Target, a DjlA N-terminal domain-containing co-chaperone protein from Cytophagales: MKNKEQGLACFRNIYKIAVADGYLVREEKEMLLETGQRMGVSRTQARDIMNKINHLDFIIPDEYNEQMEHLEYIIRMMMVDHEIHDREYELCYAFAKKIGRNEVILQRIIDKVSKEMSVLY

Starting nanobody: QVQLQESGGGLEQPGGSLRLSCATSGVLLGTAHVGWYRQAPGKQRELVATFLGSRKTKYADFVEGRFTISRDNAKNTVYLQMNGLRPEDTAVYYCHAVILSFSRPSWVQYWGQGTQVTVSS

Predicted starting complex, target first:
Amino acid sequence: MKNKEQGLACFRNIYKIAVADGYLVREEKEMLLETGQRMGVSRTQARDIMNKINHLDFIIPDEYNEQMEHLEYIIRMMMVDHEIHDREYELCYAFAKKIGRNEVILQRIIDKVSKEMSVLY
Amino acid sequence: QVQLQESGGGLEQPGGSLRLSCATSGVLLGTAHVGWYRQAPGKQRELVATFLGSRKTKYADFVEGRFTISRDNAKNTVYLQMNGLRPEDTAVYYCHAVILSFSRPSWVQYWGQGTQVTVSS
């Protein structure tokens, strides 16, 4: 169960990946605002994040388990369309480095997620 | 809690048209796979068309440009416009979603109950 502070950090990190290659259309932004509310993020907080995301760094949680959760979330967001785009990969790699992980661990998670997605079809 | 409700199935003549709707709740369409599978009697479910997140769609080869997937994010509804219907399109059509869980970083899939499409021979 995530508290509001954890939800805010998670939403921000996921959203940063979601918009890495471009801007979301109006309808997608409204959907993300609703998702933020389910994570305990107010509409005002979510709009502030969305308006400033290109100037905001990732929020790095203190707990190791949370750090790994966030890494898995952003990698899954990166892979949502079954493609790995350069900008999204750079961001995921930067996050991994900040939590003391390396490219080998990043690739292992990518491989796990790729396998998960191939079985869903 | 995720819910998928299909509607719009029915009986059509060859060459006719139908529009299927999938009303979703608990789904952020821009960060999920949401789309359509079908299952004819005695066959396995097969992909028809799906959104892969906010940027990409995928169609099965048998669609051959006859079906178009679309969505209305404000209504949380995904549509399948089916033109040029053929007897081999007769099947139960299922709404299908693959969603990034908020409780843990994993993909979870959901199925609707299905809507019957019958194309007379």
């Amino acid at each position: 169960m995530k508290n509001k502070e954890q939800g805010l950090a998670c939403f921000r990190n996921i959203y940063k990946i979601a918009v890495a290659d471009g801007y979301l259309v109006r309808e997608e932004k409204e959907m993300l605002l609703e998702t933020g509310q389910r994570m305990g993020v107010s509409r005002t907080q979510a709009r502030d994040i969305m308006n400033k995301i290109n100037h905001l760094d990732f929020i790095i949680p203190d707990e190791y388990n949370e750090q790994m959760e966030h890494l898995e979330y952003i990698i899954r967001m990166m892979m949502v369309d079954h493609e790995i785009h350069d900008r999204e990969y750079e961001l995921c790699y930067a996050f991994a480095k900040k939590i003391g992980r390396n490219e080998v661990i990043l690739q292992r998670i990518i491989d796990k997620v790729s396998k998960e997605m191939s079985v869903l079809y | 809690q995720v819910q998928l409700q299909e509607s719009g199935g029915g009986l059509e003549q060859p060459g006719g048209s139908l529009r299927l709707s999938c009303a979703t709740s608990g789904v952020l369409l821009g960060t999920a796979h949401v789309g359509w599978y079908r299952q004819a009697p005695g066959k396995q479910r097969e992909l028809v068309a799906t959104f892969l997140g906010s940027r990409k769609t995928k169609y099965a080869d048998f669609v051959e440009g006859r079906f178009t997937i679309s969505r209305d994010n404000a209504k949380n509804t995904v549509y399948l416009q089916m033109n040029g219907l053929r007897p081999e399109d007769t099947a139960v059509y299922y709404c299908h979603a693959v969603i990034l869980s908020f409780s843990r970083p994993s993909w979870v899939q959901y199925w609707g109950q299905g809507t019957q499409v019958t194309v007379s021979s």

The site is mostly helical. In the starting design, the binder's CDR1 lies against target Met31, Leu32 and Thr35, CDR2 meets the loop carrying Asp81, His82 and Glu83, and CDR3 reaches across Tyr73, Arg76 and Leu120. Residues are numbered sequentially along each chain, not by an antibody scheme.

All structures and binding effects here are computed rather than measured, and may be mistaken. Each step mutates the parent, meaning the best design so far.

## Step 1: Position 103

What does S103N do in CDR3?

Prediction: The mutation is neutral, and the starting design remains the parent. Serine and asparagine both only graze target Glu69 and Tyr73, so one peripheral polar side chain seems as good as the other. Binder Arg55 loses its salt bridges to target Asp81 and Glu88, without evident net cost.

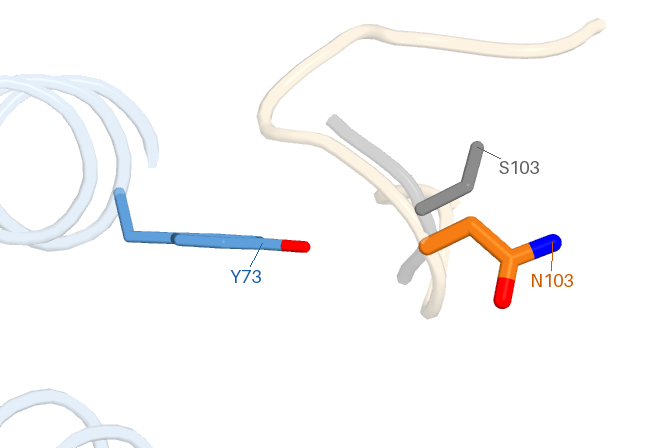
S103N beside target Tyr73, with the old side chain gray, the new one orange and target residues blue. Only one of the repeated predictions is pictured each time, with dashes for its possible hydrogen bonds; a bond that most other predictions lack is treated as absent in the text.

## Step 2: Position 32

How does A32G in CDR1 affect binding?

Prediction: Computed binding goes up, and this design becomes the parent. Alanine and glycine each make only slight contact with target Val80, and binder Arg55 again loses the same salt bridges. The contacts do not explain the gain, though glycine may let the loop settle differently.

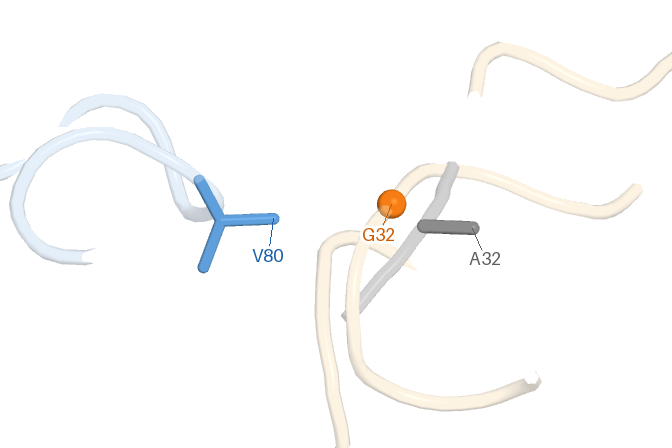
A32G next to target Val80.

## Step 3: Positions 32, 52 and 103

What comes of combining G32P, L52I and S103T, one in each CDR?

Prediction: Together they improve binding, and all three are carried forward. Where glycine hardly reached target Val80, proline rests against both Val80 and Met117. Binder Ile52 covers target Asp81 and His82 as leucine did, and Thr103 stays peripheral.

Binder Leu29 also gains contact with target Leu32 and Met77, while binder His33 loses its hydrogen bonds to target Val80 and Tyr121. Added nonpolar packing may outweigh that loss, but no single mutation can be credited.

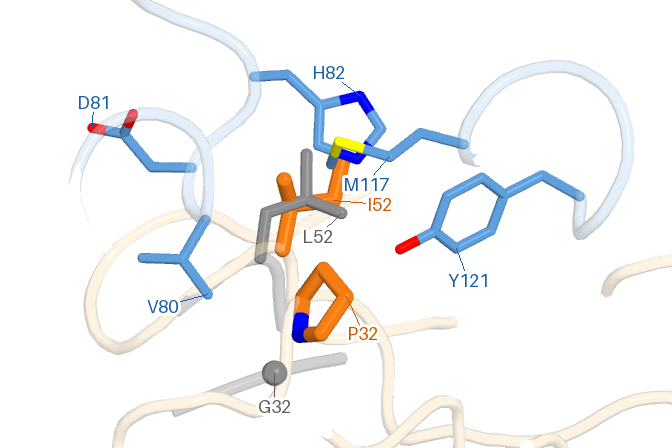
L52I and G32P among target Val80, Asp81, His82, Met117 and Tyr121.

## Step 4: Positions 101 and 105

What happens when CDR3 takes S101Q and P105I?

Prediction: The pair is strongly deleterious, and the parent is kept. In the parent, binder Ser101 hydrogen-bonds through its backbone to target Tyr73, while Pro105 lies against target Glu69, Glu72 and Tyr73 and makes a backbone hydrogen bond to Arg76. The variant cannot be placed reliably on the target. Losing proline's rigidity or enlarging residue 101 could each disturb the loop.

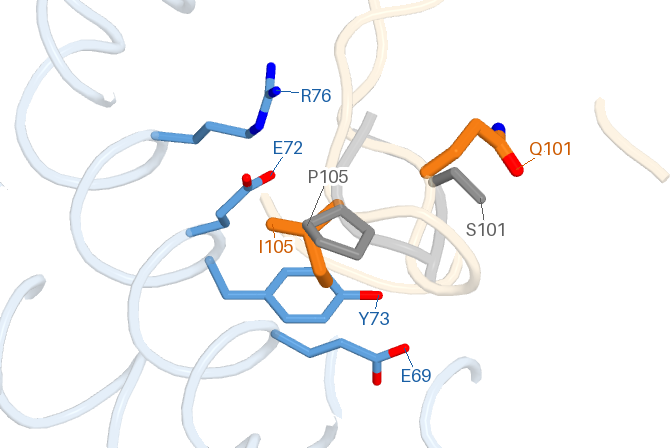
P105I and S101Q laid onto the parent's pose, near target Glu69, Glu72, Tyr73 and Arg76.

## Step 5: Position 101

What is the effect of S101D alone?

Prediction: Computed binding drops sharply, so the mutation is discarded. Aspartate keeps the backbone hydrogen bond to target Tyr73, and binder Tyr37 gains one to the backbone of target Leu120. However, binder Trp107 comes away from target Met117 and Leu120. A larger, charged side chain at 101 may alter how CDR3 sits, costing nonpolar contact further along the loop.

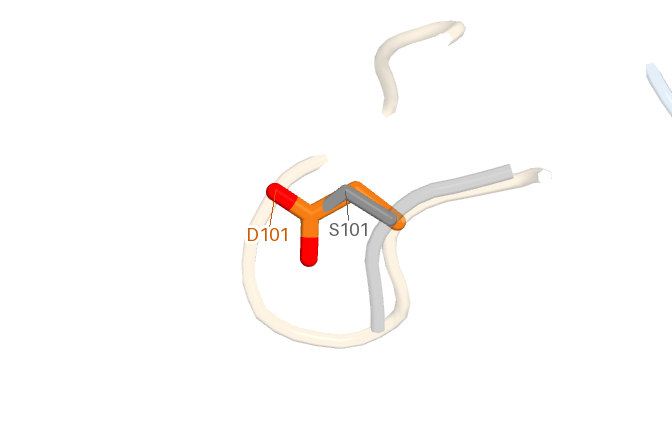
S101D, with no target residue close enough to be drawn.

## Step 6: Position 98

How does the design fare with V98S in CDR3?

Prediction: It binds much less well, and valine stays. Binder Val98 rests on target Leu120, whereas serine only brushes Tyr121. The binder shifts, making new contacts through Pro32 and His33 but pulling Leu28 off target Glu34 and Arg38, and Leu29 off Met31. The valine–leucine contact probably helps seat the whole binder, a job for which serine is too small and polar.

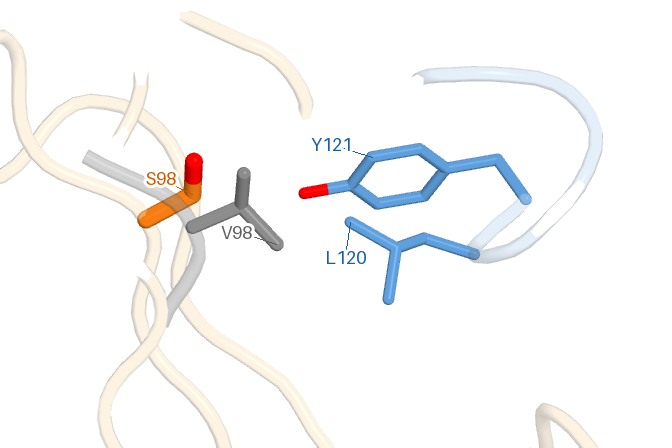
V98S near target Leu120 and Tyr121.

## Step 7: Positions 54, 99 and 101

What follows from S54T in CDR2 together with I99S and S101D in CDR3?

Prediction: The combination hurts binding and is not kept. Binder Thr54 still touches target Glu28 but lacks serine's hydrogen bond to it. Ser99 hydrogen-bonds to target Arg38, where isoleucine had no consistent contact, and Asp101 retains the backbone bond to Tyr73. Binder Leu28 and Leu29 lose contacts along the target's Met31–Arg38 stretch.

The loss is milder than with S101D alone, so the other mutations may partly compensate.

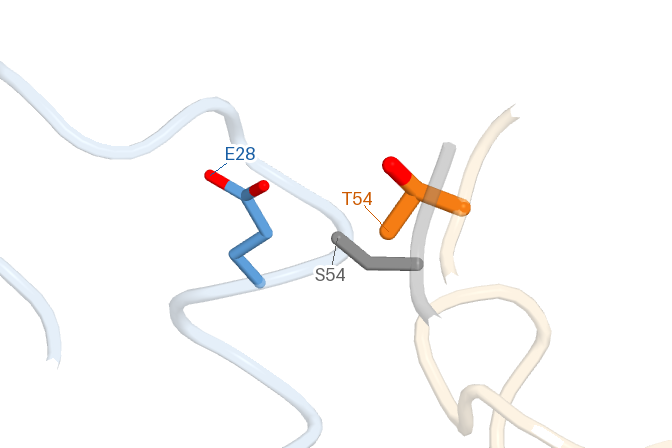
S54T beside target Glu28.

## Step 8: Positions 33 and 52

What do H33A in CDR1 and I52L in CDR2 do together?

Prediction: They are beneficial, giving a new parent. Binder Ala33 still contacts target Tyr121, and Leu52 lies against His82 and Tyr121, where isoleucine met Asp81 and His82. Hydrogen bonds involving backbone atoms appear from binder Pro32 to target His82, Ser54 to Asp81, and Tyr37 to Leu120.

In exchange, binder Pro32 leaves target Val80, and Ser54 and Arg55 give up their bonds to target Glu28. Removing the histidine ring may let the loops fit more closely around His82 and Tyr121, although the two mutations are not tested separately.

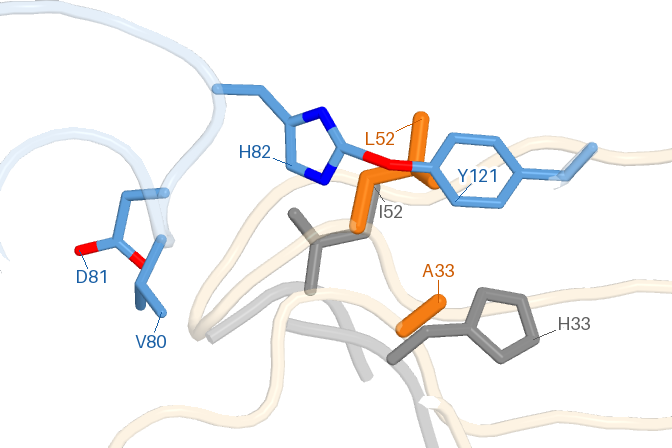
I52L and H33A with target Val80, Asp81, His82 and Tyr121.

## Step 9: Position 52

How does binding respond to L52D?

Prediction: It is severely impaired, and the parent stands. Leucine sits against the rings of target His82 and Tyr121, while aspartate makes only glancing contact with them and with Asp81. Binder Ser54 also loses its backbone bond to Asp81. The likely trouble is that a nonpolar contact gives way to a negative charge beside an already acidic loop.

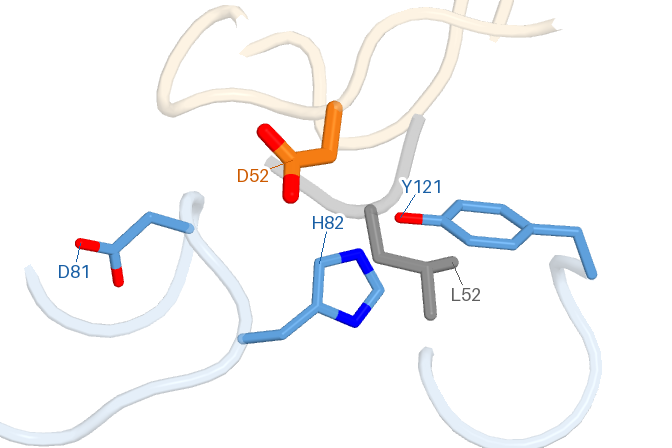
L52D near target Asp81, His82 and Tyr121.

## Step 10: Positions 53 and 109

What results from G53R in CDR2 with Q109Y in CDR3?

Prediction: Computed binding goes far down, and neither is retained. Binder Gly53 only skims the target's Val80–His82 loop. Arginine contacts target Met77 and Val80, makes a backbone hydrogen bond to Asp81 and forms a salt bridge with Glu88. Binder Tyr109 touches target Leu120, as glutamine did.

Yet the pose moves, and binder Leu28 loses target Thr35 while Leu29 loses Met31 and Leu32. Making room for the new bulk may cost more than the salt bridge returns.

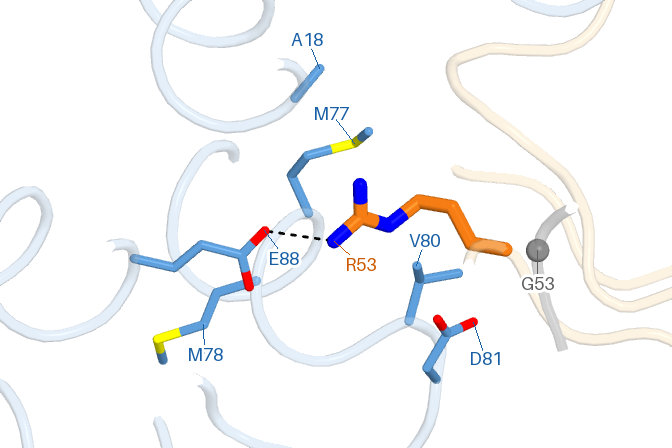
G53R with the parent laid onto the variant's pose, among target Met77, Val80, Asp81 and Glu88.

## Step 11: Positions 100 and 107

What if CDR3 carries L100R and W107F?

Prediction: Binding suffers greatly, with no dependable pose, and the parent is unchanged. Binder Leu100 normally lies on target Tyr73 and Arg76, and Trp107 spans Arg76, Val113, Met117 and Leu120. Arginine would bring positive charge close to Arg76, and phenylalanine would cover less of the nonpolar patch. Either could be responsible.

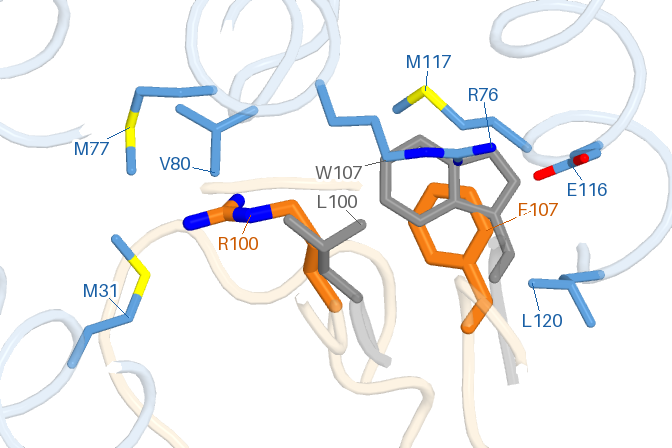
W107F and L100R with target Arg76, Met77, Val80, Met117 and Leu120.

## Step 12: Position 27

What does V27F do in CDR1?

Prediction: Computed binding holds about level, so the parent keeps valine. Phenylalanine makes real contact with target Met31, which valine scarcely reaches. Aromatic rings generally pair well with methionine, but this extra contact seems to add little.

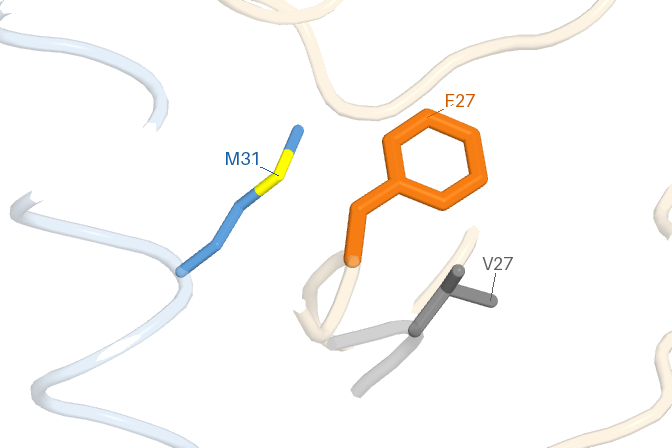
V27F beside target Met31.

## Step 13: Positions 29, 102 and 105

How do L29R in CDR1 and F102W and P105D in CDR3 play out?

Prediction: The trio is highly deleterious and is dropped, with no credible pose emerging. In the parent, binder Leu29 contacts target Glu28, Met31 and Leu32, Phe102 fits against Thr35, Arg38 and Met39, and Pro105 sits by Glu69 and Glu72. Charge on a largely nonpolar patch, an oversized ring and an acid among acids are all plausible causes.

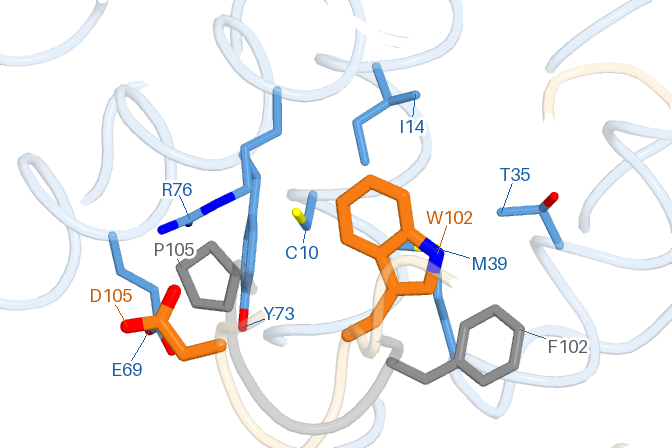
F102W and P105D with target Thr35, Met39, Glu69, Tyr73 and Arg76.

## Step 14: Positions 28, 100 and 103

What is the outcome of L28F in CDR1 with L100R and T103K in CDR3?

Prediction: These mutations hurt badly and are set aside. Binder Leu28 had rested on target Glu34, Thr35 and Arg38, and Leu100 on Tyr73 and Arg76, with Thr103 at the margin. The variant's placement is too uncertain to read new contacts. Sharing L100R with step 11 makes that mutation a suspect without isolating it.

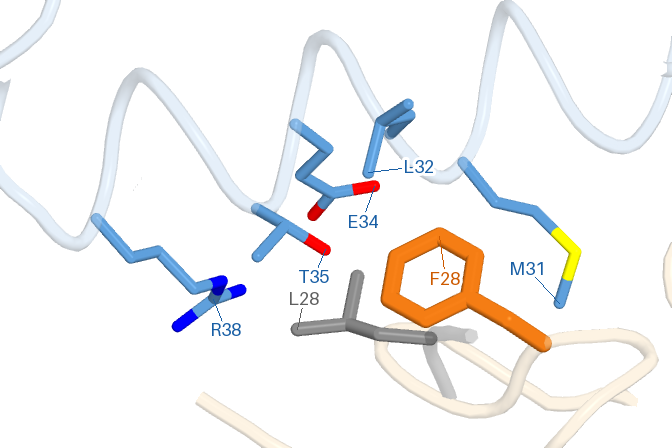
L28F laid onto the parent's pose, near target Met31, Glu34, Thr35 and Arg38.

## Step 15: Positions 100 and 106

What do L100Y and S106R bring to CDR3?

Prediction: Computed binding falls steeply, no trustworthy pose is found, and the parent remains. Tyrosine may be too large for leucine's place against target Tyr73 and Arg76. Binder Ser106 only brushes Arg76, and an arginine there could repel it.

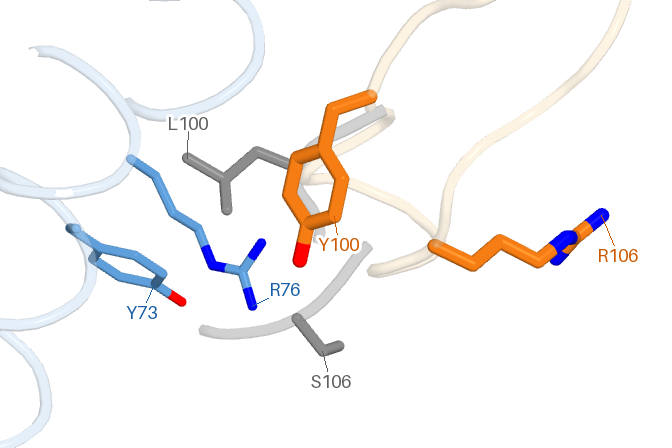
L100Y and S106R near target Tyr73 and Arg76.

## Step 16: Positions 53, 54 and 105

Where do G53R and S54K in CDR2, plus P105E in CDR3, lead?

Prediction: They greatly impair binding and are not adopted. The variant has no convincing pose. Basic residues might seem suited to the acidic target loop, but they replace the compact Gly53 and a Ser54 that hydrogen-bonds to target Asp81 through both backbone and side chain. Glutamate also displaces binder Pro105 next to target Glu69 and Glu72, so the cause is unresolved.

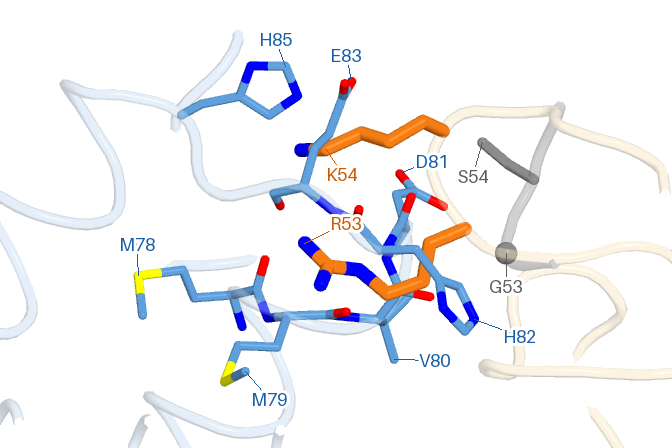
G53R and S54K laid onto the parent's pose, along target Val80, Asp81, His82 and Glu83.

## Step 17: Positions 28, 32 and 105

How does the binder take L28Y and P32L in CDR1 with P105E in CDR3?

Prediction: Binding is much weaker, and the parent is retained. Binder Tyr28 adds target Met31 to leucine's contacts. Leu32 keeps proline's backbone bond to target His82 and also packs against it, Val80, Met117, Leu120 and Tyr121.

Binder Glu105 forms a salt bridge with target Lys2, but sits close to the like-charged Glu69 and lacks proline's contacts with Glu72, Tyr73 and Arg76. Binder Arg104 loses its backbone bond to Tyr73. Disruption of CDR3 may outweigh the added CDR1 packing.

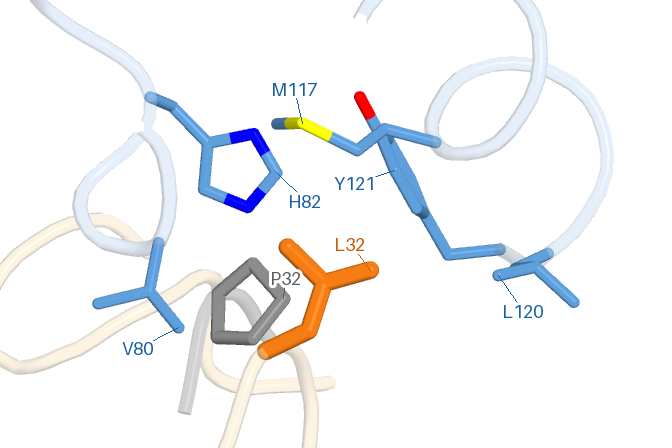
P32L among target Val80, His82, Met117, Leu120 and Tyr121.

## Step 18: Position 33

What difference does A33G make in CDR1?

Prediction: The effect is neutral, and alanine is kept. Glycine trades alanine's packing on target Tyr121 for a backbone hydrogen bond to it. Binder Thr50 and Lys58 also pick up contacts with Tyr121, perhaps offsetting the missing methyl group.

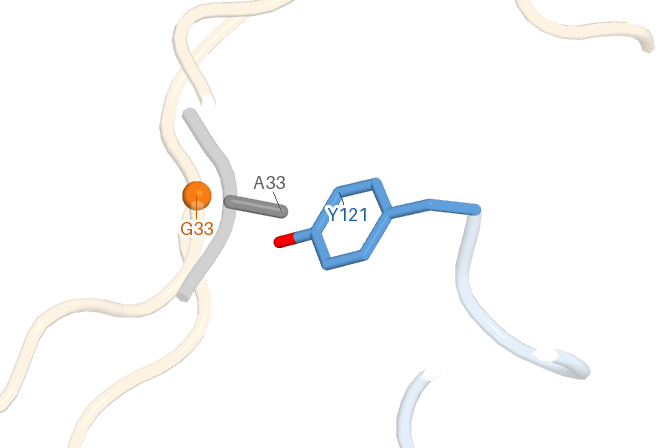
A33G beside target Tyr121.

## What the target wants

The best design comes from step 8 and differs from the start by A32P, H33A and S103T. It is predicted to bind far better, with moderate confidence in the modelled interface.

Final nanobody: QVQLQESGGGLEQPGGSLRLSCATSGVLLGTPAVGWYRQAPGKQRELVATFLGSRKTKYADFVEGRFTISRDNAKNTVYLQMNGLRPEDTAVYYCHAVILSFTRPSWVQYWGQGTQVTVSS

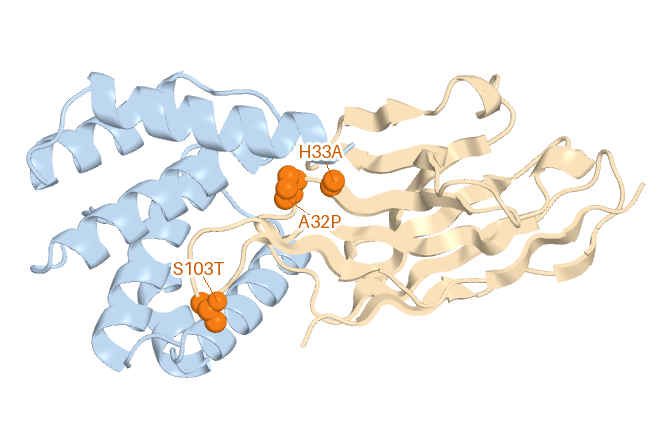
The final complex, with the target pale blue, the binder pale orange and side chains that differ from the start as orange spheres.

The predictions favor nonpolar side chains at binder positions 52 and 98: leucine or isoleucine against target His82, and valine against target Leu120. They also favor keeping serine at 101. Single mutations support all three choices.

In CDR1, they favor Pro32 with a small residue at 33, either alanine or glycine, facing target Tyr121. Binder Leu28 and Leu29 cover the target's Glu28–Arg38 stretch, and several designs with weaker computed binding lose part of that contact. In CDR2, compact Gly53 and hydrogen-bonding Ser54 suit the target's Asp81 loop.

CDR3 carries much of the modelled interface through Leu100, Phe102, Pro105 and Trp107, with backbone hydrogen bonds to target Tyr73 and Arg76. Every variant replacing one of these four is predicted to be far worse, though always alongside other mutations. Positions 27 and 103 tolerate some variation.

The predictions argue against aspartate at 52 or 101 and serine at 98, and less directly against arginine at 53 or 100 and acids at 105. Here a new salt bridge or a larger side chain is not expected to make up for disturbing the existing fit.